A binder for this site on ABCG3, the ABC transporter G family member 3 of Arabidopsis thaliana, has to cover a largely greasy surface without stranding the polar groups scattered through it. Leucines and tyrosines project from helices, while the neighbouring loops mix hydrophobic side chains with serine and histidine.

Target sequence: IAWKDLTVTMKGKRKYSDKVVKSSNGYAFPGTMTVIMGPAKSGKSTLLRALAGRLPPSAKMYGEVFVNGSKSHMPYGSYGFVERETQLIGSLTVREFLYYSALLQLPGFLFQKRSVVEDAIQAMSLSDYANKLIGGHCYMKGLRSGERRRVSIARELVMRPHILFIDEPLYHLDSVSALLMMVTLKKLASMGCTLVFTIYQSSTEVFGLFDRICLLSNGNTLFFGETLACLQHFSNAGFPCPI

Starting design, an 87-residue minibinder: SPEDLQELARKIMRLTRELFRALLLAKQGDPEEALRKIEDLEREIEELEDKIGKYSPLRAKYDRESVEKLREWIEYIRKIIEELLRE

This is the structural model for those sequences.
Amino acid sequence: IAWKDLTVTMKGKRKYSDKVVKSSNGYAFPGTMTVIMGPAKSGKSTLLRALAGRLPPSAKMYGEVFVNGSKSHMPYGSYGFVERETQLIGSLTVREFLYYSALLQLPGFLFQKRSVVEDAIQAMSLSDYANKLIGGHCYMKGLRSGERRRVSIARELVMRPHILFIDEPLYHLDSVSALLMMVTLKKLASMGCTLVFTIYQSSTEVFGLFDRICLLSNGNTLFFGETLACLQHFSNAGFPCPI
Amino acid sequence: SPEDLQELARKIMRLTRELFRALLLAKQGDPEEALRKIEDLEREIEELEDKIGKYSPLRAKYDRESVEKLREWIEYIRKIIEELLRE
Repeated sequence: IAWKDLTVTMKGKRKYSDKVVKSSNGYAFPGTMTVIMGPAKSGKSTLLRALAGRLPPSAKMYGEVFVNGSKSHMPYGSYGFVERETQLIGSLTVREFLYYSALLQLPGFLFQKRSVVEDAIQAMSLSDYANKLIGGHCYMKGLRSGERRRVSIARELVMRPHILFIDEPLYHLDSVSALLMMVTLKKLASMGCTLVFTIYQSSTEVFGLFDRICLLSNGNTLFFGETLACLQHFSNAGFPCPI
Repeated sequence: SPEDLQELARKIMRLTRELFRALLLAKQGDPEEALRKIEDLEREIEELEDKIGKYSPLRAKYDRESVEKLREWIEYIRKIIEELLRE
């Protein structure tokens, strides 16, 4: 997937045409992790949604998005999008939730293959939690935030997407859970899934796992390139890496 | 009481599982029976809603939210079953 001169405007409370993303350029190679980083209000979630074709009705996109060298939008079912906060069904176990998600999304004869659900459980390191309740309300004890986040991603994996967009996979995770998430996503990418996701900030260990980085600030792309080139770019300019 | 909250949680869990079993039944070729099960679930939800408000105000808010989410799922799945009946 690639984008060129991508500009997104959004209706503000008092103004129309606030530019949230300003002439961004970048790309993600198949089977890699490309990370959109930036502080709050940098435009990272808006860029992610623009690439996935998930902009709200109040937003307008200008510029071009290419998938495999074509300007066409991705076909339904070829990509997954994981929201920053997703609704899980706390009264189900992890396996039940993934099974019923597959039941809702797949044609009947395809969902009969339980391997889709078991593959998603394995891919997100959820084997020890598969028979546990998701929970999450004050009257139902359940999974911790790291496990819940992995379940939300696993739900999208039952569709077997080629490209997976994730809004803040590390949202509300402690450092150990965040590292596990990134190691898990790195392994998922190595198996052929193209990952594009947003991160507010990362530890040094997590940062080293990214293949490419798109740094945003106030809608402007400050840097796009490989992780090592990002470190050298800011070192040469006399700034610390903005992580 | 704490025992009433636990019973409410168990009932919400059971109704949720029955809902998805009805969806499964419809996809296995019996959407008429699945729709009957949906109608039974809707009646049980109405009875459950009558019990909301016997708990603390904060707890009642969570209980109503949980039941409303279940109602949203029931309506969504009812529409799927009705489509299967037309085909």

All structures and outcomes here come from computation, not from experiment.

The binder starts out using its first and third helices. On helix 1, Phe20, Leu23 and Leu24 cover a patch formed by target Ile89, Tyr100, Leu103 and Leu104, and Arg17 makes a salt bridge with target Glu96. On helix 3, Trp73 and Tyr76 join the same patch, while Arg59, Tyr62 and Ser66 face the target loop spanning His137 to Met140.

## Round 1: Met13 to leucine

As far as predicted binding goes, leucine in place of Met13 is detrimental. The methionine, on helix 1, lies against target Ser91, Leu133 and Met140. With leucine the model finds no reliable pose, so there are no new contacts to compare. Both residues are hydrophobic, which suggests a problem of shape. Met13 stays.

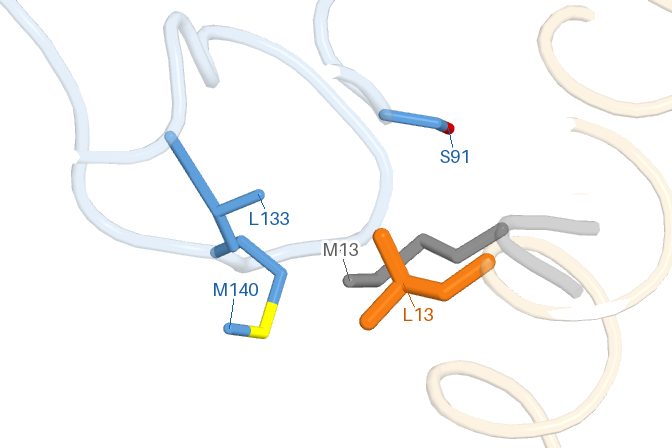
Leucine (orange) in place of binder Met13 (gray), with target Ser91, Leu133 and Met140 in blue. Here and below, any dashes link polar atoms that lie close in one sampled model; the text counts only contacts that most of the models share.

## Round 2: Ile12 to valine

The variant with valine in place of Ile12 comes out about level in predicted affinity. On helix 1, isoleucine only grazes target Ser91 and Tyr139, and valine grazes Ser91 alone, so the missing methyl group probably contributes little. Contacts appear elsewhere, including binder Leu5 with target Tyr139, but bring no clear benefit, and the starting design stands.

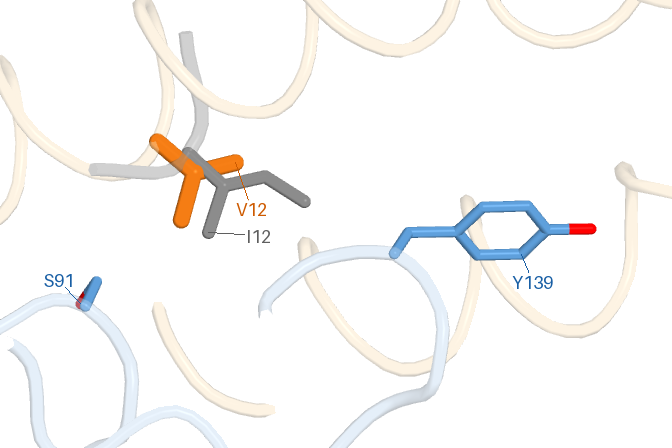
Valine in place of binder Ile12, beside target Ser91 and Tyr139.

## Round 3: Met13 to isoleucine

According to the structural model, isoleucine in place of Met13 increases binding to the target. It keeps target Ser91 and Met140 and gives up Leu133, so the contacts alone don't explain the gain. Since its isomer leucine fares worse, branching close to the backbone may be what fits this spot. Ile13 is carried forward.

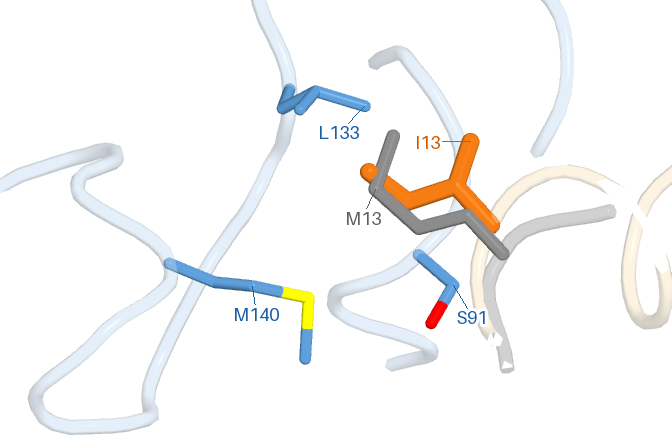
Isoleucine in place of binder Met13, with target Ser91, Leu133 and Met140.

## Round 4: Phe20 to methionine

If methionine goes in place of Phe20, the predicted verdict for binding is impairment. In the best design so far, this helix 1 ring nestles among target Ile89, Leu92 and Tyr100. The methionine variant cannot be placed with confidence. A slim, flexible chain is likely a poor stand-in for a broad aromatic face, and Phe20 stays.

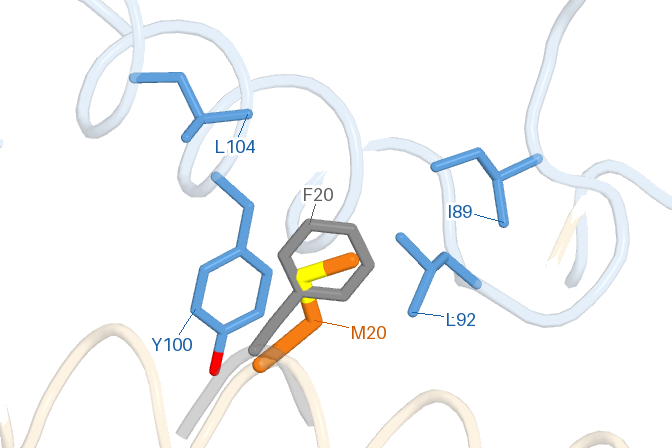
Methionine in place of binder Phe20, with target Ile89, Leu92, Tyr100 and Leu104.

## Round 5: Asp63 to methionine

With methionine in place of Asp63, the modelled hold on the target is neither tighter nor looser. The aspartate on helix 3 hardly reaches target Tyr139, whereas methionine rests against it. Binder Leu5 and Arg59 also engage that tyrosine, but binder Ala9, Thr16 and Leu23 lose contact with target Tyr139, Leu92 and Leu103, respectively. The gains and losses may cancel, and the substitution is dropped.

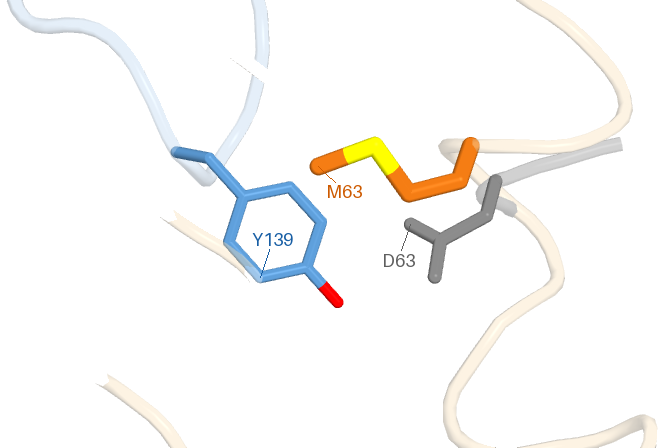
Methionine in place of binder Asp63, next to target Tyr139.

## Round 6: Asp63 to alanine

The binder with alanine in place of Asp63 is predicted to roughly match the best design so far. Like aspartate, alanine only brushes target Tyr139. Nearby, binder Leu5 takes over from Ala9 on that ring, and binder Leu8 and Ile12 meet target Cys138. Removing the charge is apparently not enough, so Asp63 remains.

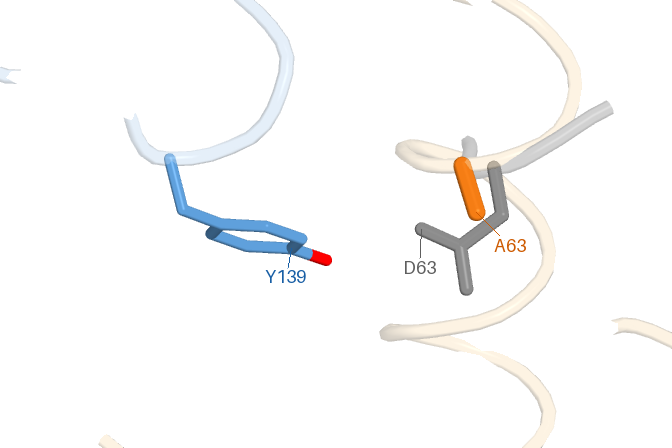
Alanine in place of binder Asp63, next to target Tyr139.

## Round 7: Asp63 to leucine

For binding to the target, leucine in place of Asp63 is computed to be beneficial. Leucine settles against target Tyr139, which aspartate scarcely meets, and binder Leu5, Ile12 and Ile13 pick up target Tyr139, Met140 and Leu133, respectively. A tyrosine ring offers a good surface for an aliphatic side chain. My reading is that alanine is too short to use it and methionine reaches it at a cost elsewhere, while leucine fits without that cost. Leu63 is kept alongside Ile13.

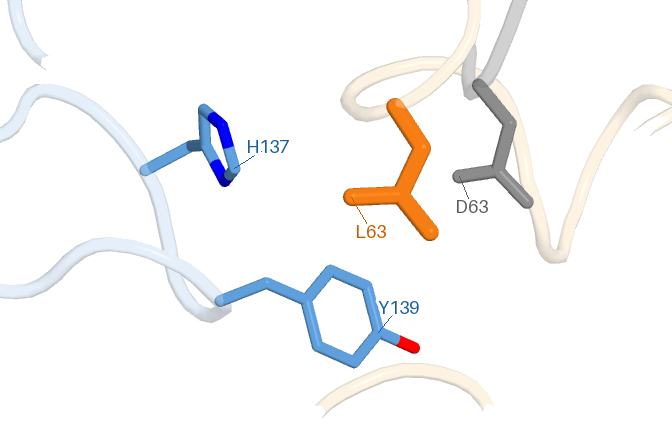
Leucine in place of binder Asp63, with target His137 and Tyr139.

## Round 8: Ser66 to methionine

Methionine in place of Ser66 gives approximate parity in predicted affinity. In the best design so far, this helix 3 serine hydrogen-bonds to target His137. Methionine trades that bond for nonpolar contact with the same histidine, and the contacts just gained by binder Leu5, Ile12 and Ile13 disappear. The added bulk seems only to repay what it displaces, so Ser66 stays.

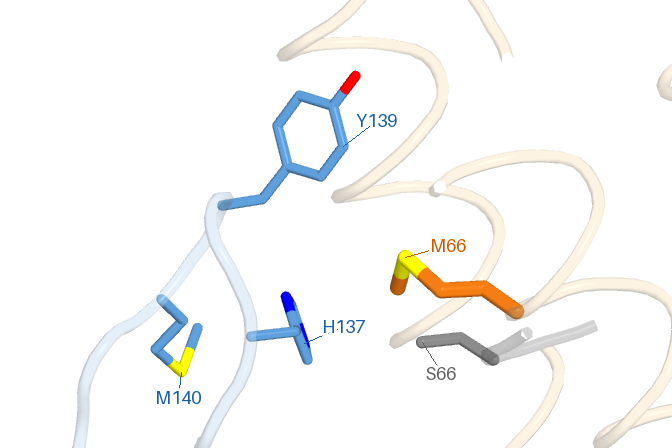
Methionine in place of binder Ser66, with target His137, Tyr139 and Met140.

## Round 9: Lys69 to tyrosine

In the model, tyrosine in place of Lys69 decreases binding. The lysine on helix 3 donates a hydrogen bond to target Gln87, while the tyrosine leans on Gln87 and Ile89 without it. Binder Tyr62 and Leu63 gain backbone hydrogen bonds to target Tyr139, but binder Leu5, Ala9 and Ile12 lose contacts with that loop. Either the lost polar bond or the disturbed helix 1 packing could be responsible. Lys69 is retained.

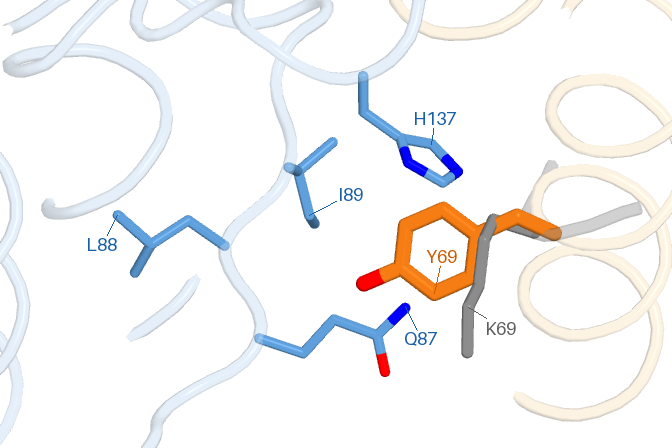
Tyrosine in place of binder Lys69, with target Gln87, Leu88, Ile89 and His137.

## Round 10: Gln6 to isoleucine

If isoleucine is introduced in place of Gln6, the expected result is a large impairment of binding. Glutamine, early in helix 1, lies along target Tyr139, whereas isoleucine makes no lasting contact with the target. Binder Ala9, Ile12 and Ile13 also let go of target Tyr139, Met140 and Leu133, respectively, and new contacts from binder Arg59 and Lys69 fail to compensate. Gln6 may help seat this end of the helix, and it stays.

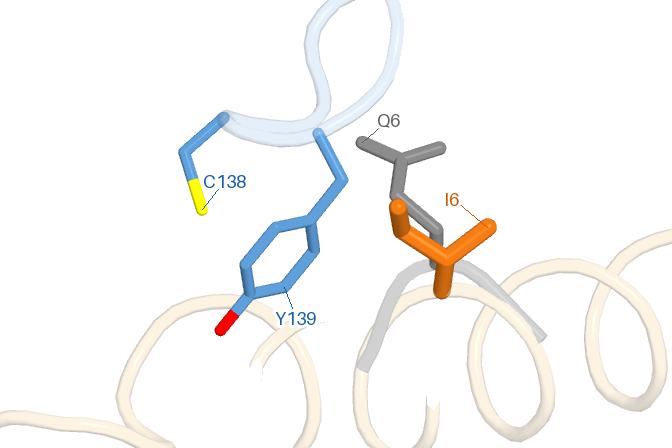
Isoleucine in place of binder Gln6, with target Cys138 and Tyr139.

## Round 11: Ser66 to glutamate

Put glutamate in place of Ser66, and the predicted hold on the target is tighter. Glutamate preserves the hydrogen bond to target His137 and also presses against His137 and Met140, while binder Ala9 gains contact with Met140. Serine offers the bond and methionine offers packing, so the advantage plausibly comes from supplying both at once. Glu66 joins Ile13 and Leu63.

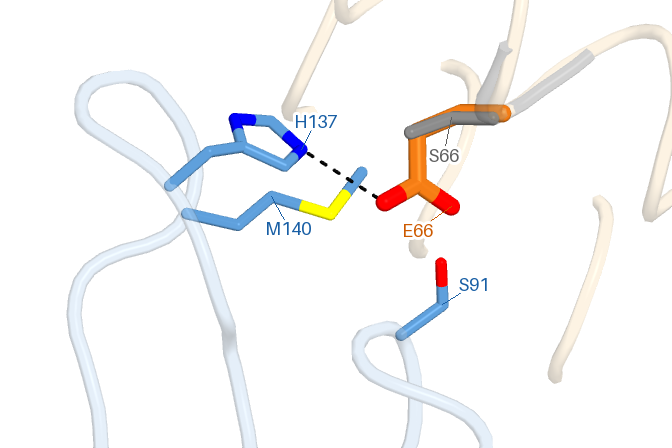
Glutamate in place of binder Ser66, with target Ser91, His137 and Met140.

## Round 12: Gln28 to tyrosine

The binder with tyrosine in place of Gln28 is predicted to underperform the best design so far. At the far end of helix 1, glutamine touches target Leu110. Tyrosine keeps that contact, adds target Leu103, and hydrogen-bonds to target Lys113 and the Gly108 backbone. However, binder Leu23 and Lys27 both lose Leu103, so the ring may displace packing worth more than it adds. Gln28 remains.

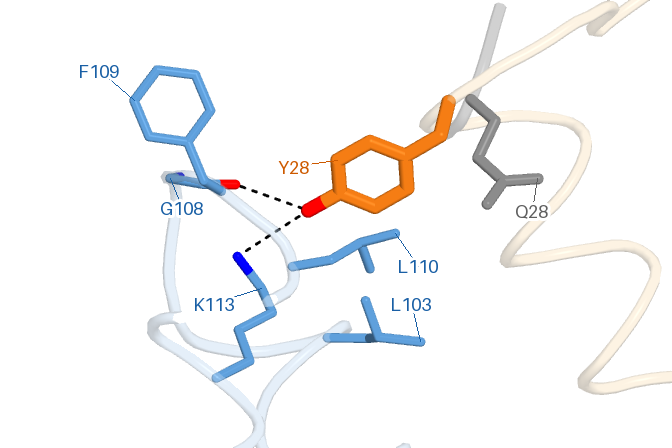
Tyrosine in place of binder Gln28, with target Leu103, Gly108, Leu110 and Lys113.

## Round 13: Phe20 to tryptophan

In terms of modelled binding, tryptophan in place of Phe20 is neutral. The indole covers target Ile89, Leu92 and Tyr100 as phenylalanine does, and extends to Leu104. Taken with the methionine result, this suggests that the patch rewards an aromatic ring but gains little from a larger one. Phe20 is kept.

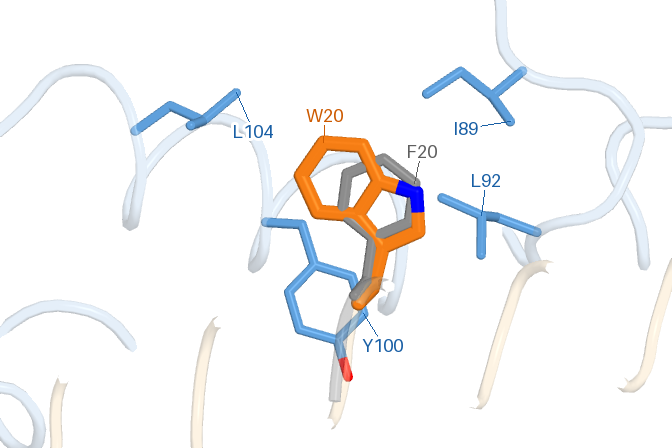
Tryptophan in place of binder Phe20, with target Ile89, Leu92, Tyr100 and Leu104.

## Round 14: Pro2 to tryptophan

The variant with tryptophan in place of Pro2 shows about the same predicted affinity. Proline, at the start of helix 1, just skims target Tyr139, while tryptophan lies across Cys138 and Tyr139. Binder Arg59 gains a backbone hydrogen bond to Tyr139, but binder Gln6 loses its bond to that residue's backbone. This looks like an even trade, and Pro2 stays.

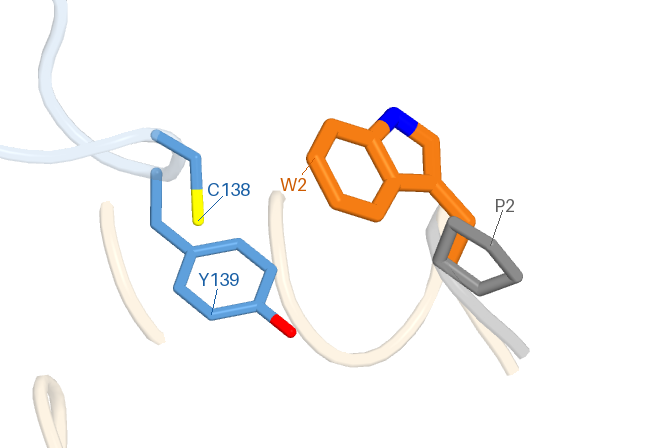
Tryptophan in place of binder Pro2, with target Cys138 and Tyr139.

## What the predictions favor

The best design overall carries isoleucine in place of Met13, leucine in place of Asp63 and glutamate in place of Ser66. It is predicted to bind far better than the starting design, although confidence in its modelled interface is only moderate.

Final sequence: SPEDLQELARKIIRLTRELFRALLLAKQGDPEEALRKIEDLEREIEELEDKIGKYSPLRAKYLREEVEKLREWIEYIRKIIEELLRE

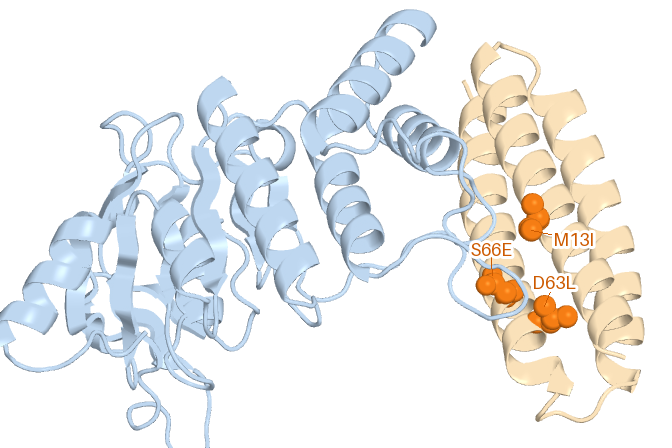
The final complex, with the target in pale blue, the binder in pale orange, and binder Ile13, Leu63 and Glu66 as orange spheres.

Over the target's hydrophobic patch, the predictions favor an aromatic ring at binder position 20. Binder Leu23, Leu24, Trp73 and Tyr76 complete that cover and Arg17 pairs with target Glu96, though these positions go untested. Against the target's His137 to Met140 loop, the preferred binder residues are a beta-branched isoleucine at 13, leucine at 63 for the Tyr139 ring, and side chains that both pack and hydrogen-bond, namely glutamine at 6 and glutamate at 66.

The models argue most strongly against isoleucine at binder position 6, and also against leucine at 13, methionine at 20, and tyrosine in place of the polar Gln28 or Lys69. Across these rounds, the predictions favor side chains that fit while leaving their neighbours' contacts intact.